# An antibody Fv against a putative Gordonia acetyltransferase

## The starting design

The target is a putative acetyltransferase from Gordonia, possibly a single domain of it, and the binder is an antibody Fv.

Target sequence: MTDYRIDTSGSDKRLVSEILGEAFIDDPVMRWLQPDTSKYAALYRALLTAGHGSRGRMDVCFDGDRAVGAAVWDPPGFRLSGGRQLLAVPRFIAALGGRYRRGQLIEEMFAEYRPKEPHWYLAFVGATLHGRGVGSTLVRTGLESVTGPAYLESSNEANIPLYERFGFVVTAEVRLPDGGPSVWPMYRAAAGG

Starting design: VH: QVQLVESGGGVVQPGRSLRLSCAASGFTFRKYTMHWVRQAPGKGLEWVAVIMLSSSVTYYTDSVKGRFTISRDNSKNTLYLQMNTLRAEDTAVYYCARDLQLRLRGSVFVMDVWGKGTTVTVSS VL: DIQMTQSPSSLSASVGDRVTITCRASQSISSYLNWYQQKPGKAPKLLIYAASSLQSGVPSRFSGSGSGTDFTLTISSLQPEDFATYYCQQAIGVPATFGGGTKVEIK

The predicted pose of the binder on its target:
């Protein structure tokens, strides 16, 4: 019996970015984007600074006193503001360096697969403790506040069954260029509604 | 010219197996999600299965789950449907179809190119 | 599973007529609805995707509308080549499900 606590207070960008940076060490898309894994926490900090989670949720999963996972949600209609994106540029340059163009490319490619209708977006979810229900707990908790459809891109094939258990369906497989891995857009229809 | 050609249909007894093939030409097969759709005699269309580019993601209609397996060989530009434990209600024309895979805002499971079909008859 | 109900199941019309076919989903499918045309002995042909987007090569007399649960295919001026069976198909979830079809016959 796993007794995780989810902190939904949502204001510690540094903690969330450190958790996600560790959780995504083996992620194929992150490795394609930035092979230097020491930059991952900085990259997630840049994404949170650009605005992800600021109008939605940033949840942290605890096992006792240990933070073991995080999830970041954006609400329907959310768009990254030009001002916050500009503020984040130095952080993106520091985190991506010579791979900055890959960051622009993935953003453009993902925009083509986003649903047209308003939807919640699970921007990031990651666990540092694998196979112990952390990801499931974070997704379940976040979905309790989701009204209407939800959307995500899975960057790791191994995570697809997790999302399928919550009603997400893979809608495409997108191969990243330059020998890059696949990414799987996934859509969850509105419940009963 | 984009083309899909199914083969492998025939008459079989219940409980037996068949493997359908769909040969693709005129497009980059490995870049497309693929479907099987069937149509029983005098009936409407029924979606059967879908397979993504890398074969790691598949979905099936409930009536065939556990009995049918969709697969693909990207080096041969060929889609397959392995049909085990065939039943009379599996009698149909089987079509393979290419998914449109639009990059312009989230159209999914849109079948833009269809084969001519291959007939499977399950009769005791 | 999401049930798709088409009406009418058949209709008779003359060349030049405006024809309307409806499709109703058992729950909201947003705009994830496709329309196909099928002639006897032939494979289906995609006409409309995403409720209202016209597939390349399909004549402009075909149009689609609707969102949520109620959808319409319209042929503004029926032509001899349009006598066929028309199917709607929802694409919001798995299994993808088709309507029962609407047969359009010459009067």
């Amino acid at each position: 019996m796993t007794d995780y606590r989810i902190d939904t207070s949502g204001s510690d960008k540094r903690l969330v970015s450190e958790i996600l940076g560790e959780a995504f060490i083996d992620d194929p898309v992150m490795r394609w984007l930035q092979p230097d894994t020491s930059k991952y926490a900085a990259l997630y900090r840049a994404l949170l600074t650009a605005g992800h989670g600021s109008r939605g949720r940033m949840d942290v999963c605890f096992d006792g006193d240990r933070a073991v996972g995080a999830a970041v949600w954006d609400p329907p209609g959310f768009r990254l503001s030009g001002g916050r994106q500009l503020l984040a540029v130095p952080r993106f340059i520091a985190a991506l360096g010579g791979r900055y163009r890959r960051g622009q490319l993935i953003e453009e490619m993902f925009a083509e697969y986003r649903p047209k209708e308003p939807h919640w977006y699970l921007a990031f979810v990651g666990a540092t403790l694998h196979g112990r229900g952390v990801g499931s707990t974070l997704v379940r908790t976040g979905l309790e506040s989701v009204t209407g459809p939800a959307y995500l891109e899975s960057s790791n094939e191994a995570n697809i069954p997790l999302y399928e258990r919550f009603g997400f369906v893979v809608t495409a497989e997108v191969r990243l260029p330059d020998g890059g891995p696949s990414v799987w857009p996934m859509y969850r229809a509105a419940a009963g509604g | 010219q984009v083309q899909l050609v199914e083969s492998g249909g025939g008459v079989v007894q219940p409980g037996r197996s068949l493997r359908l093939s769909c040969a693709a030409s005129g497009f980059t097969f490995r870049k497309y999600t693929m479907h099987w759709v069937r149509q029983a005699p005098g009936k409407g269309l029924e979606w059967v299965a879908v397979i993504m580019l890398s074969s790691s993601v598949t979905y099936y209609t409930d009536s065939v789950k556990g009995r049918f397996t969709i697969s693909r060989d990207n080096s041969k530009n060929t889609l397959y449907l392995q049909m085990n434990t065939l039943r009379a209600e599996d009698t149909a024309v089987y079509y393979c179809a290419r998914d449109l895979q639009l990059r312009l805002r989230g159209s999914v499971f849109v079948m833009d190119v269809w084969g001519k079909g291959t007939t499977v008859t399950v009769s005791s | 599973d999401i049930q798709m109900t088409q009406s009418p199941s058949s209709l008779s019309a003359s060349v030049g007529d405006r024809v309307t076919i409806t499709c109703r989903a058992s729950q909201s499918i947003s705009s994830y609805l496709n329309w196909y045309q099928q002639k006897p002995g032939k494979a289906p042909k995609l006409l409309i995707y995403a409720a209202s987007s016209l597939q390349s090569g399909v004549p402009s007399r075909f149009s689609g509308s609707g969102s949520g649960t109620d959808f319409t295919l319209t042929i503004s001026s029926l032509q001899p080549e349009d006598f066929a069976t028309y199917y709607c198909q929802q694409a919001i979830g798995v299994p993808a499900t088709f309507g029962g079809g609407t047969k359009v016959e010459i009067k």

All structures and binding outcomes here come from computation, and none is measured. Numbering runs sequentially along each chain rather than following an antibody scheme. Binder residues are marked HC (heavy chain) or LC (light chain), and unmarked residues belong to the target.

The Fv sits over the target loop running from Val169 to Glu173. In CDR-H2, HC Met52 and HC Val57 lie against this loop, while HC Leu53 and HC Ser54 hydrogen bond to Glu173. HC Ser56 rests against Glu157, and HC Tyr59 hydrogen bonds to Glu164 and the backbone of Val170. CDR-H3 spans from Val169 and Thr171 to Glu112 and Lys116. On the light chain, LC Tyr32 hydrogen bonds to Glu117, LC Ile92 meets Tyr187 and Ala189, and LC Val94 touches Val169.

## The heavy-chain loops

Put simply, HC S56E is predicted to make this binder stick to the target much less tightly. The original serine lies against Glu157, whereas the mutant cannot be placed on the target with any confidence. With no reliable contacts to examine, one can only infer that a longer, negatively charged side chain is a poor neighbor for a glutamate. The starting design remains the working design.

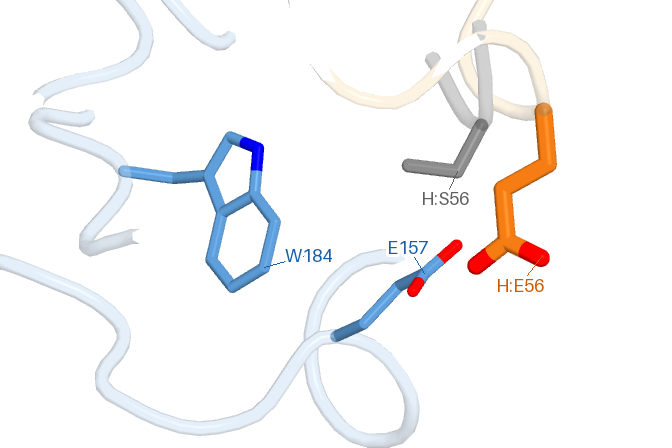
HC S56E, with the mutant laid onto the earlier pose near Glu157 and Trp184; in the close-ups the old side chain is gray, the new one orange and target residues blue. In every panel, a dashed line is a polar contact in that particular model; some don't hold up in repeat predictions, and the text doesn't count them.

Looking at HC V108N, the predicted binding verdict is favorable. Valine and asparagine both lie against Thr171, and in the mutant the adjacent HC Phe109 reaches that threonine too. A polar amide may suit the threonine's partly polar surface and let CDR-H3 settle closer, although no new hydrogen bond appears. The mutation enters the working design.

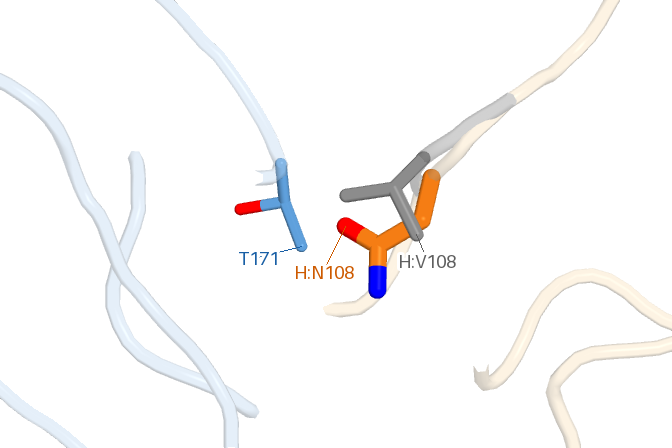
HC V108N beside target Thr171.

The modelled complex between the target and the HC G106A mutant holds together far less tightly than that of the working design. Glycine only grazes Arg114, Pro115 and Lys116. Alanine presses against Lys116, but HC Arg105 loses its contact with that lysine, HC Arg103 leaves Glu112, and HC Met52 leaves Thr171. The loop probably needs the small size or backbone freedom of glycine, so that even a methyl group unsettles its neighbors. Glycine stays.

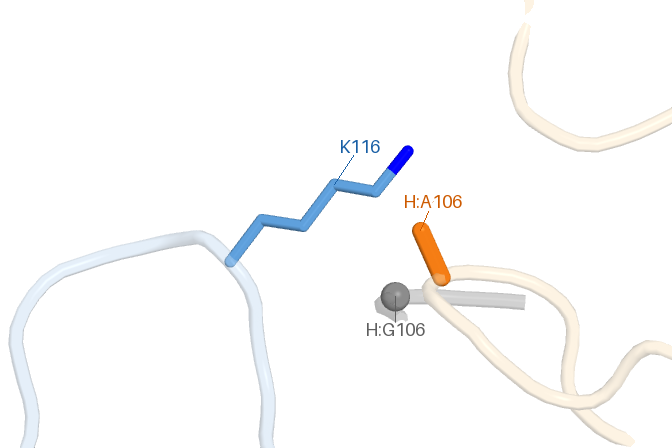
HC G106A beside target Lys116.

## The light chain and the Glu157 contact

LC S28R leaves predicted affinity for the target about as it is. This CDR-L1 position only brushes Gly193, the last residue of the target sequence, whether it holds serine or arginine, so the added charge finds no evident partner. The contact between HC Arg103 and Glu112 disappears without apparent cost. The mutation is not kept.

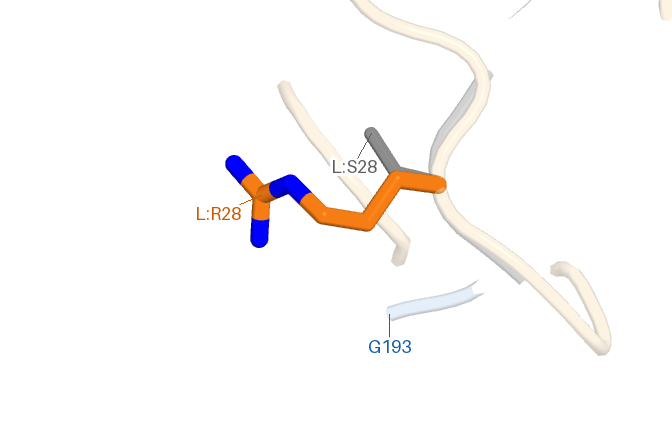
LC S28R near target Gly193.

Within the binder, the HC S56G change decreases computed affinity for the target. Serine sits against Glu157, which glycine scarcely reaches, and the contacts of HC Met52 with Thr171 and HC Arg103 with Glu112 are also lost. Since removing the side chain hurts, as does swapping in glutamate, serine seems to contribute something of its own. It is retained.

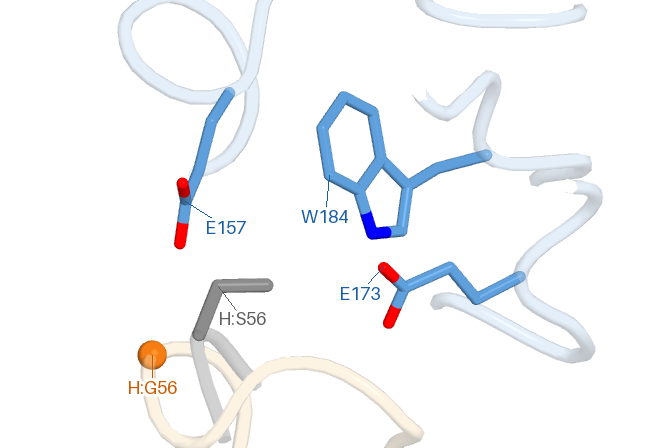
HC S56G with target Glu157, Glu173 and Trp184.

Put simply, LC A96L makes the binder stick more tightly in the prediction. Neither alanine nor leucine at this CDR-L3 position touches the target consistently, and HC Arg103 again lets go of Glu112, so the contacts do not explain the gain. This part of CDR-L3 usually faces the heavy chain, where a larger hydrophobic side chain might brace the binding loops. The mutation joins HC V108N in the working design, in which HC Ser56 now hydrogen bonds to Glu157.

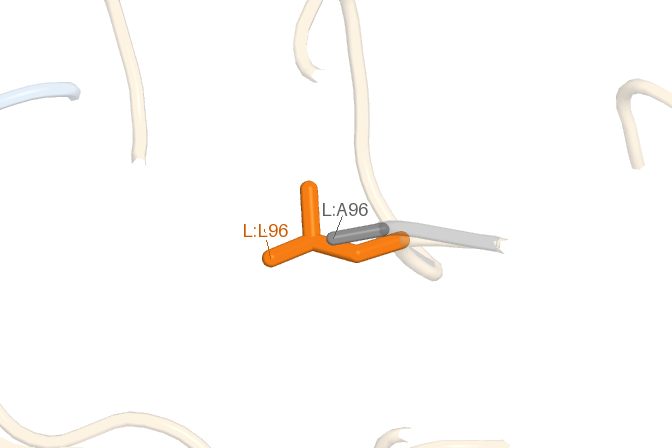
LC A96L, with no target residue close enough to be drawn.

## The central loop and its flanks

For HC M52W, the computed verdict on binding is strongly unfavorable. Methionine lies along Val170, Thr171, Ala172 and Glu173. Tryptophan keeps only Ala172 of these and meets Tyr113 as the pose shifts. HC Val57 also reaches Tyr113, and LC Val94 gains a backbone hydrogen bond with Val170, but HC Leu53 loses its hold on Glu173 and HC Ser56 its bond to Glu157. The rigid indole apparently cannot follow the loop as the flexible methionine does, and the new contacts do not compensate. Methionine stays.

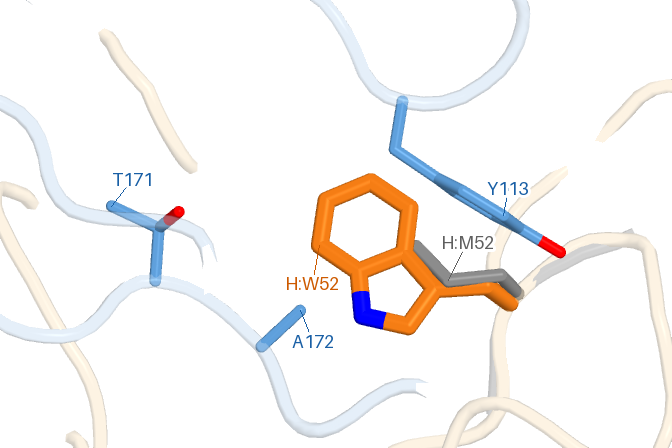
HC M52W with target Tyr113, Thr171 and Ala172, the earlier binder laid onto the new pose.

The HC R105Q mutant is predicted to form a complex about as tight as that of the working design. Arginine lies against Glu112 without forming a salt bridge. Glutamine instead hydrogen bonds to the backbone of Ala111 and touches Lys116. The exchange looks even, which suggests that positive charge is not essential here. The working design keeps arginine.

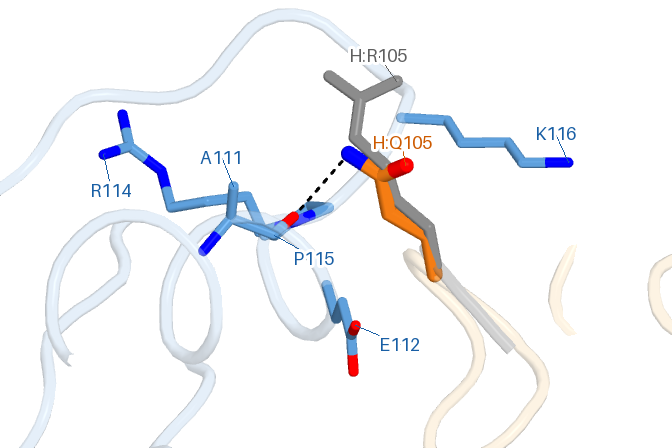
HC R105Q with target Ala111, Glu112, Arg114, Pro115 and Lys116.

## CDR-H2 and the acidic patch

HC S56L sharply weakens predicted affinity for the target. Leucine cannot make the hydrogen bond that serine offers Glu157, and the Fv takes up a different pose, with the leucine against Arg14 and Glu18. These contacts probably reflect displacement from the original site, where a bulky nonpolar group would sit badly beside a carboxylate. The mutation is dropped.

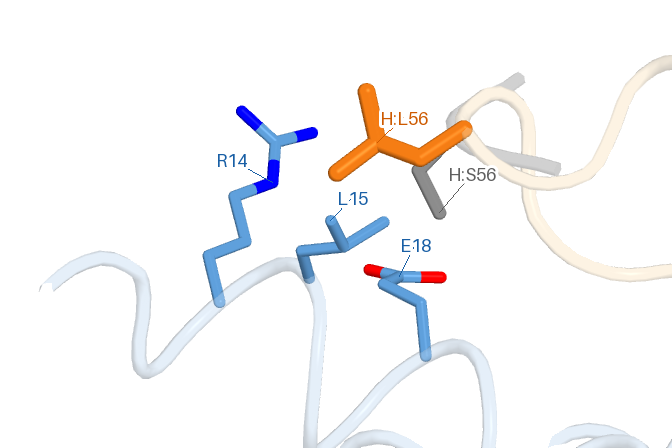
HC S56L with target Arg14, Leu15 and Glu18, the earlier binder laid onto the new pose.

Within CDR-H2, the HC L53Y change lowers the binder's modelled affinity. Leucine lies against Glu173 and hydrogen bonds to it through its own backbone. Tyrosine still touches Glu173 and bonds to the target backbone at Glu173 and Arg175, but the original bond from the binder backbone is gone. That bond may help set the position of the loop, though the contacts alone do not settle why the trade is a poor one. Leucine is retained.

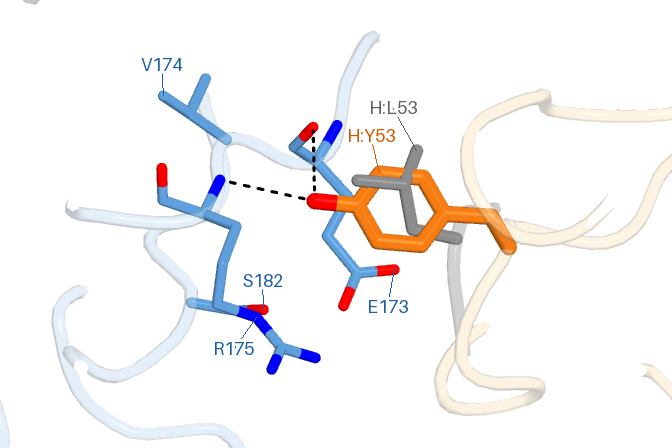
HC L53Y with target Glu173, Val174, Arg175 and Ser182.

Put simply, HC S56G, now made in the design carrying LC A96L, is expected to leave the binder sticking far less tightly. The hydrogen bond to Glu157 is lost, and glycine makes no lasting contact in its place. The penalty is larger than before, plausibly because serine now supplies a hydrogen bond where it previously only touched. Together with the glutamate and leucine mutants, this points to a need for a small hydrogen-bond donor, and serine stays.

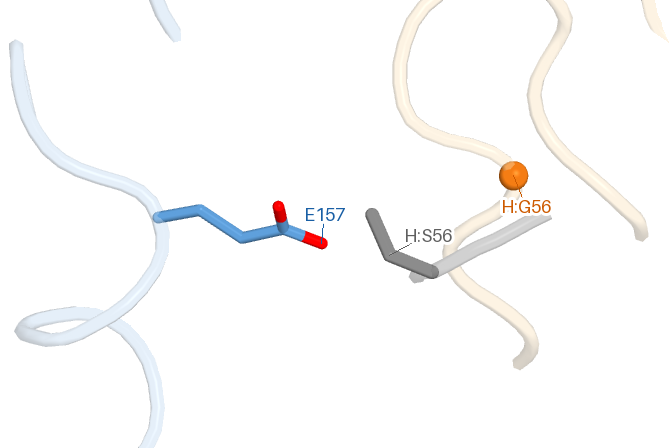
HC S56G beside target Glu157.

Looking at HC S54T, the predicted binding verdict is neutral. Threonine preserves the backbone and side-chain hydrogen bonds to Glu173 and adds some packing against it. Meanwhile HC Ser56 trades Glu157 for hydrogen bonds to Glu173 and Trp184, also resting against the tryptophan. Both hydroxyl groups thus remain engaged, which may be why little changes. The mutation is not carried forward.

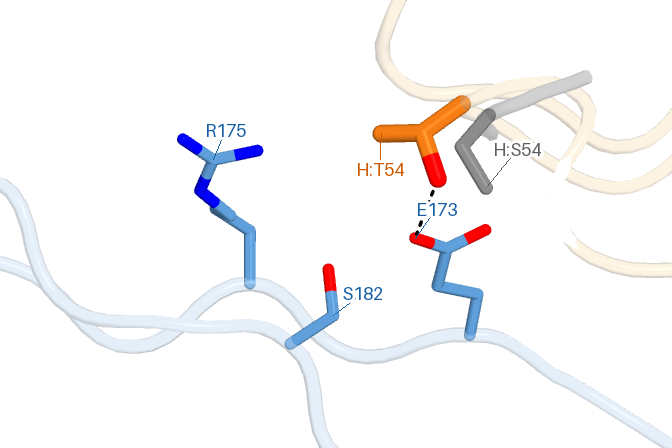
HC S54T with target Glu173, Arg175 and Ser182.

The computed complex with the HC M52L mutant is less tight than that with the working design. Leucine keeps the contacts with Val170, Ala172 and Glu173 but misses Thr171. It is shorter than methionine and branched, so, like tryptophan, it appears to match the shape of the loop less well, though with milder consequences. Methionine is kept.

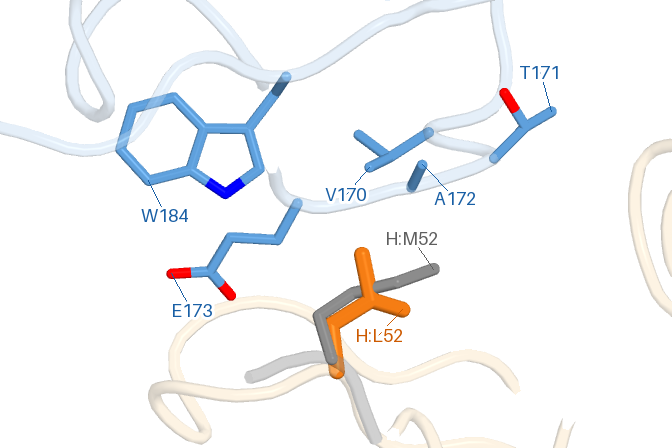
HC M52L with target Val170, Thr171, Ala172, Glu173 and Trp184.

HC Y59R greatly weakens the affinity predicted for the target. Tyrosine lies against Glu164, Val169 and Val170, and hydrogen bonds to both Glu164 and the Val170 backbone. Arginine forms a salt bridge with Glu164 but gives up the rest. An exposed charge pair seems a poor replacement for a ring that covers nonpolar surface while positioning its hydroxyl. Tyrosine stays.

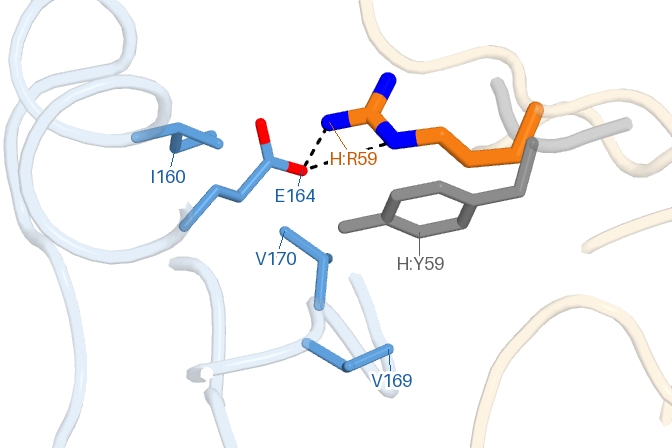
HC Y59R with target Ile160, Glu164, Val169 and Val170.

## What the target wants from a binder

The best design is HC V108N/LC A96L, which has a confidently modelled interface and is predicted to bind more tightly than the starting design.

Final design: VH: QVQLVESGGGVVQPGRSLRLSCAASGFTFRKYTMHWVRQAPGKGLEWVAVIMLSSSVTYYTDSVKGRFTISRDNSKNTLYLQMNTLRAEDTAVYYCARDLQLRLRGSNFVMDVWGKGTTVTVSS VL: DIQMTQSPSSLSASVGDRVTITCRASQSISSYLNWYQQKPGKAPKLLIYAASSLQSGVPSRFSGSGSGTDFTLTISSLQPEDFATYYCQQAIGVPLTFGGGTKVEIK

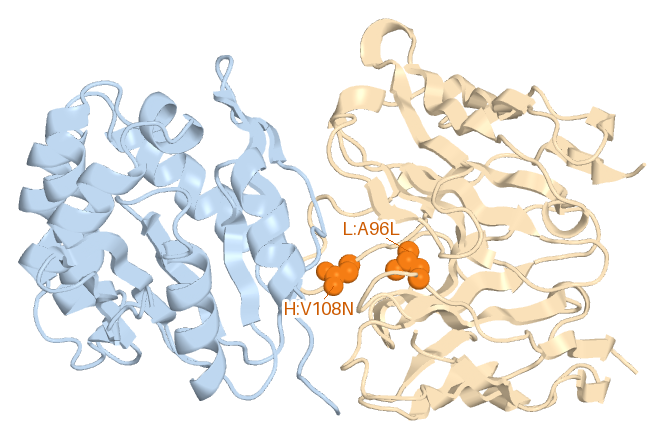
The whole final complex, with the target in pale blue, the binder in pale orange and the side chains that differ from the start as orange spheres.

The predictions favor a binder that follows the Val169 to Glu173 loop closely and offers neutral hydrogen-bond donors to the surrounding glutamates. CDR-H2 appears to carry much of this interface. It does best with flexible methionine at HC 52, leucine at HC 53, serine or threonine at HC 54 facing Glu173, serine at HC 56 near Glu157, and tyrosine at HC 59 bridging Glu164 and Val170.

In CDR-H3, the models prefer glycine at HC 106, whose backbone hydrogen bonds to that of Arg114 in the final design, and asparagine over valine at HC 108 against Thr171. Leucine at LC 96 helps, apparently indirectly, while HC 105 and LC 28 tolerate the polar replacements tried.

The changes to avoid, on these predictions, are bulkier or branched residues at HC 52, an aromatic ring at HC 53, an acidic, nonpolar or absent side chain at HC 56, and even a methyl group at HC 106. Although the site is acidic, a salt bridge from HC 59 is not expected to repay the loss of the tyrosine's fit.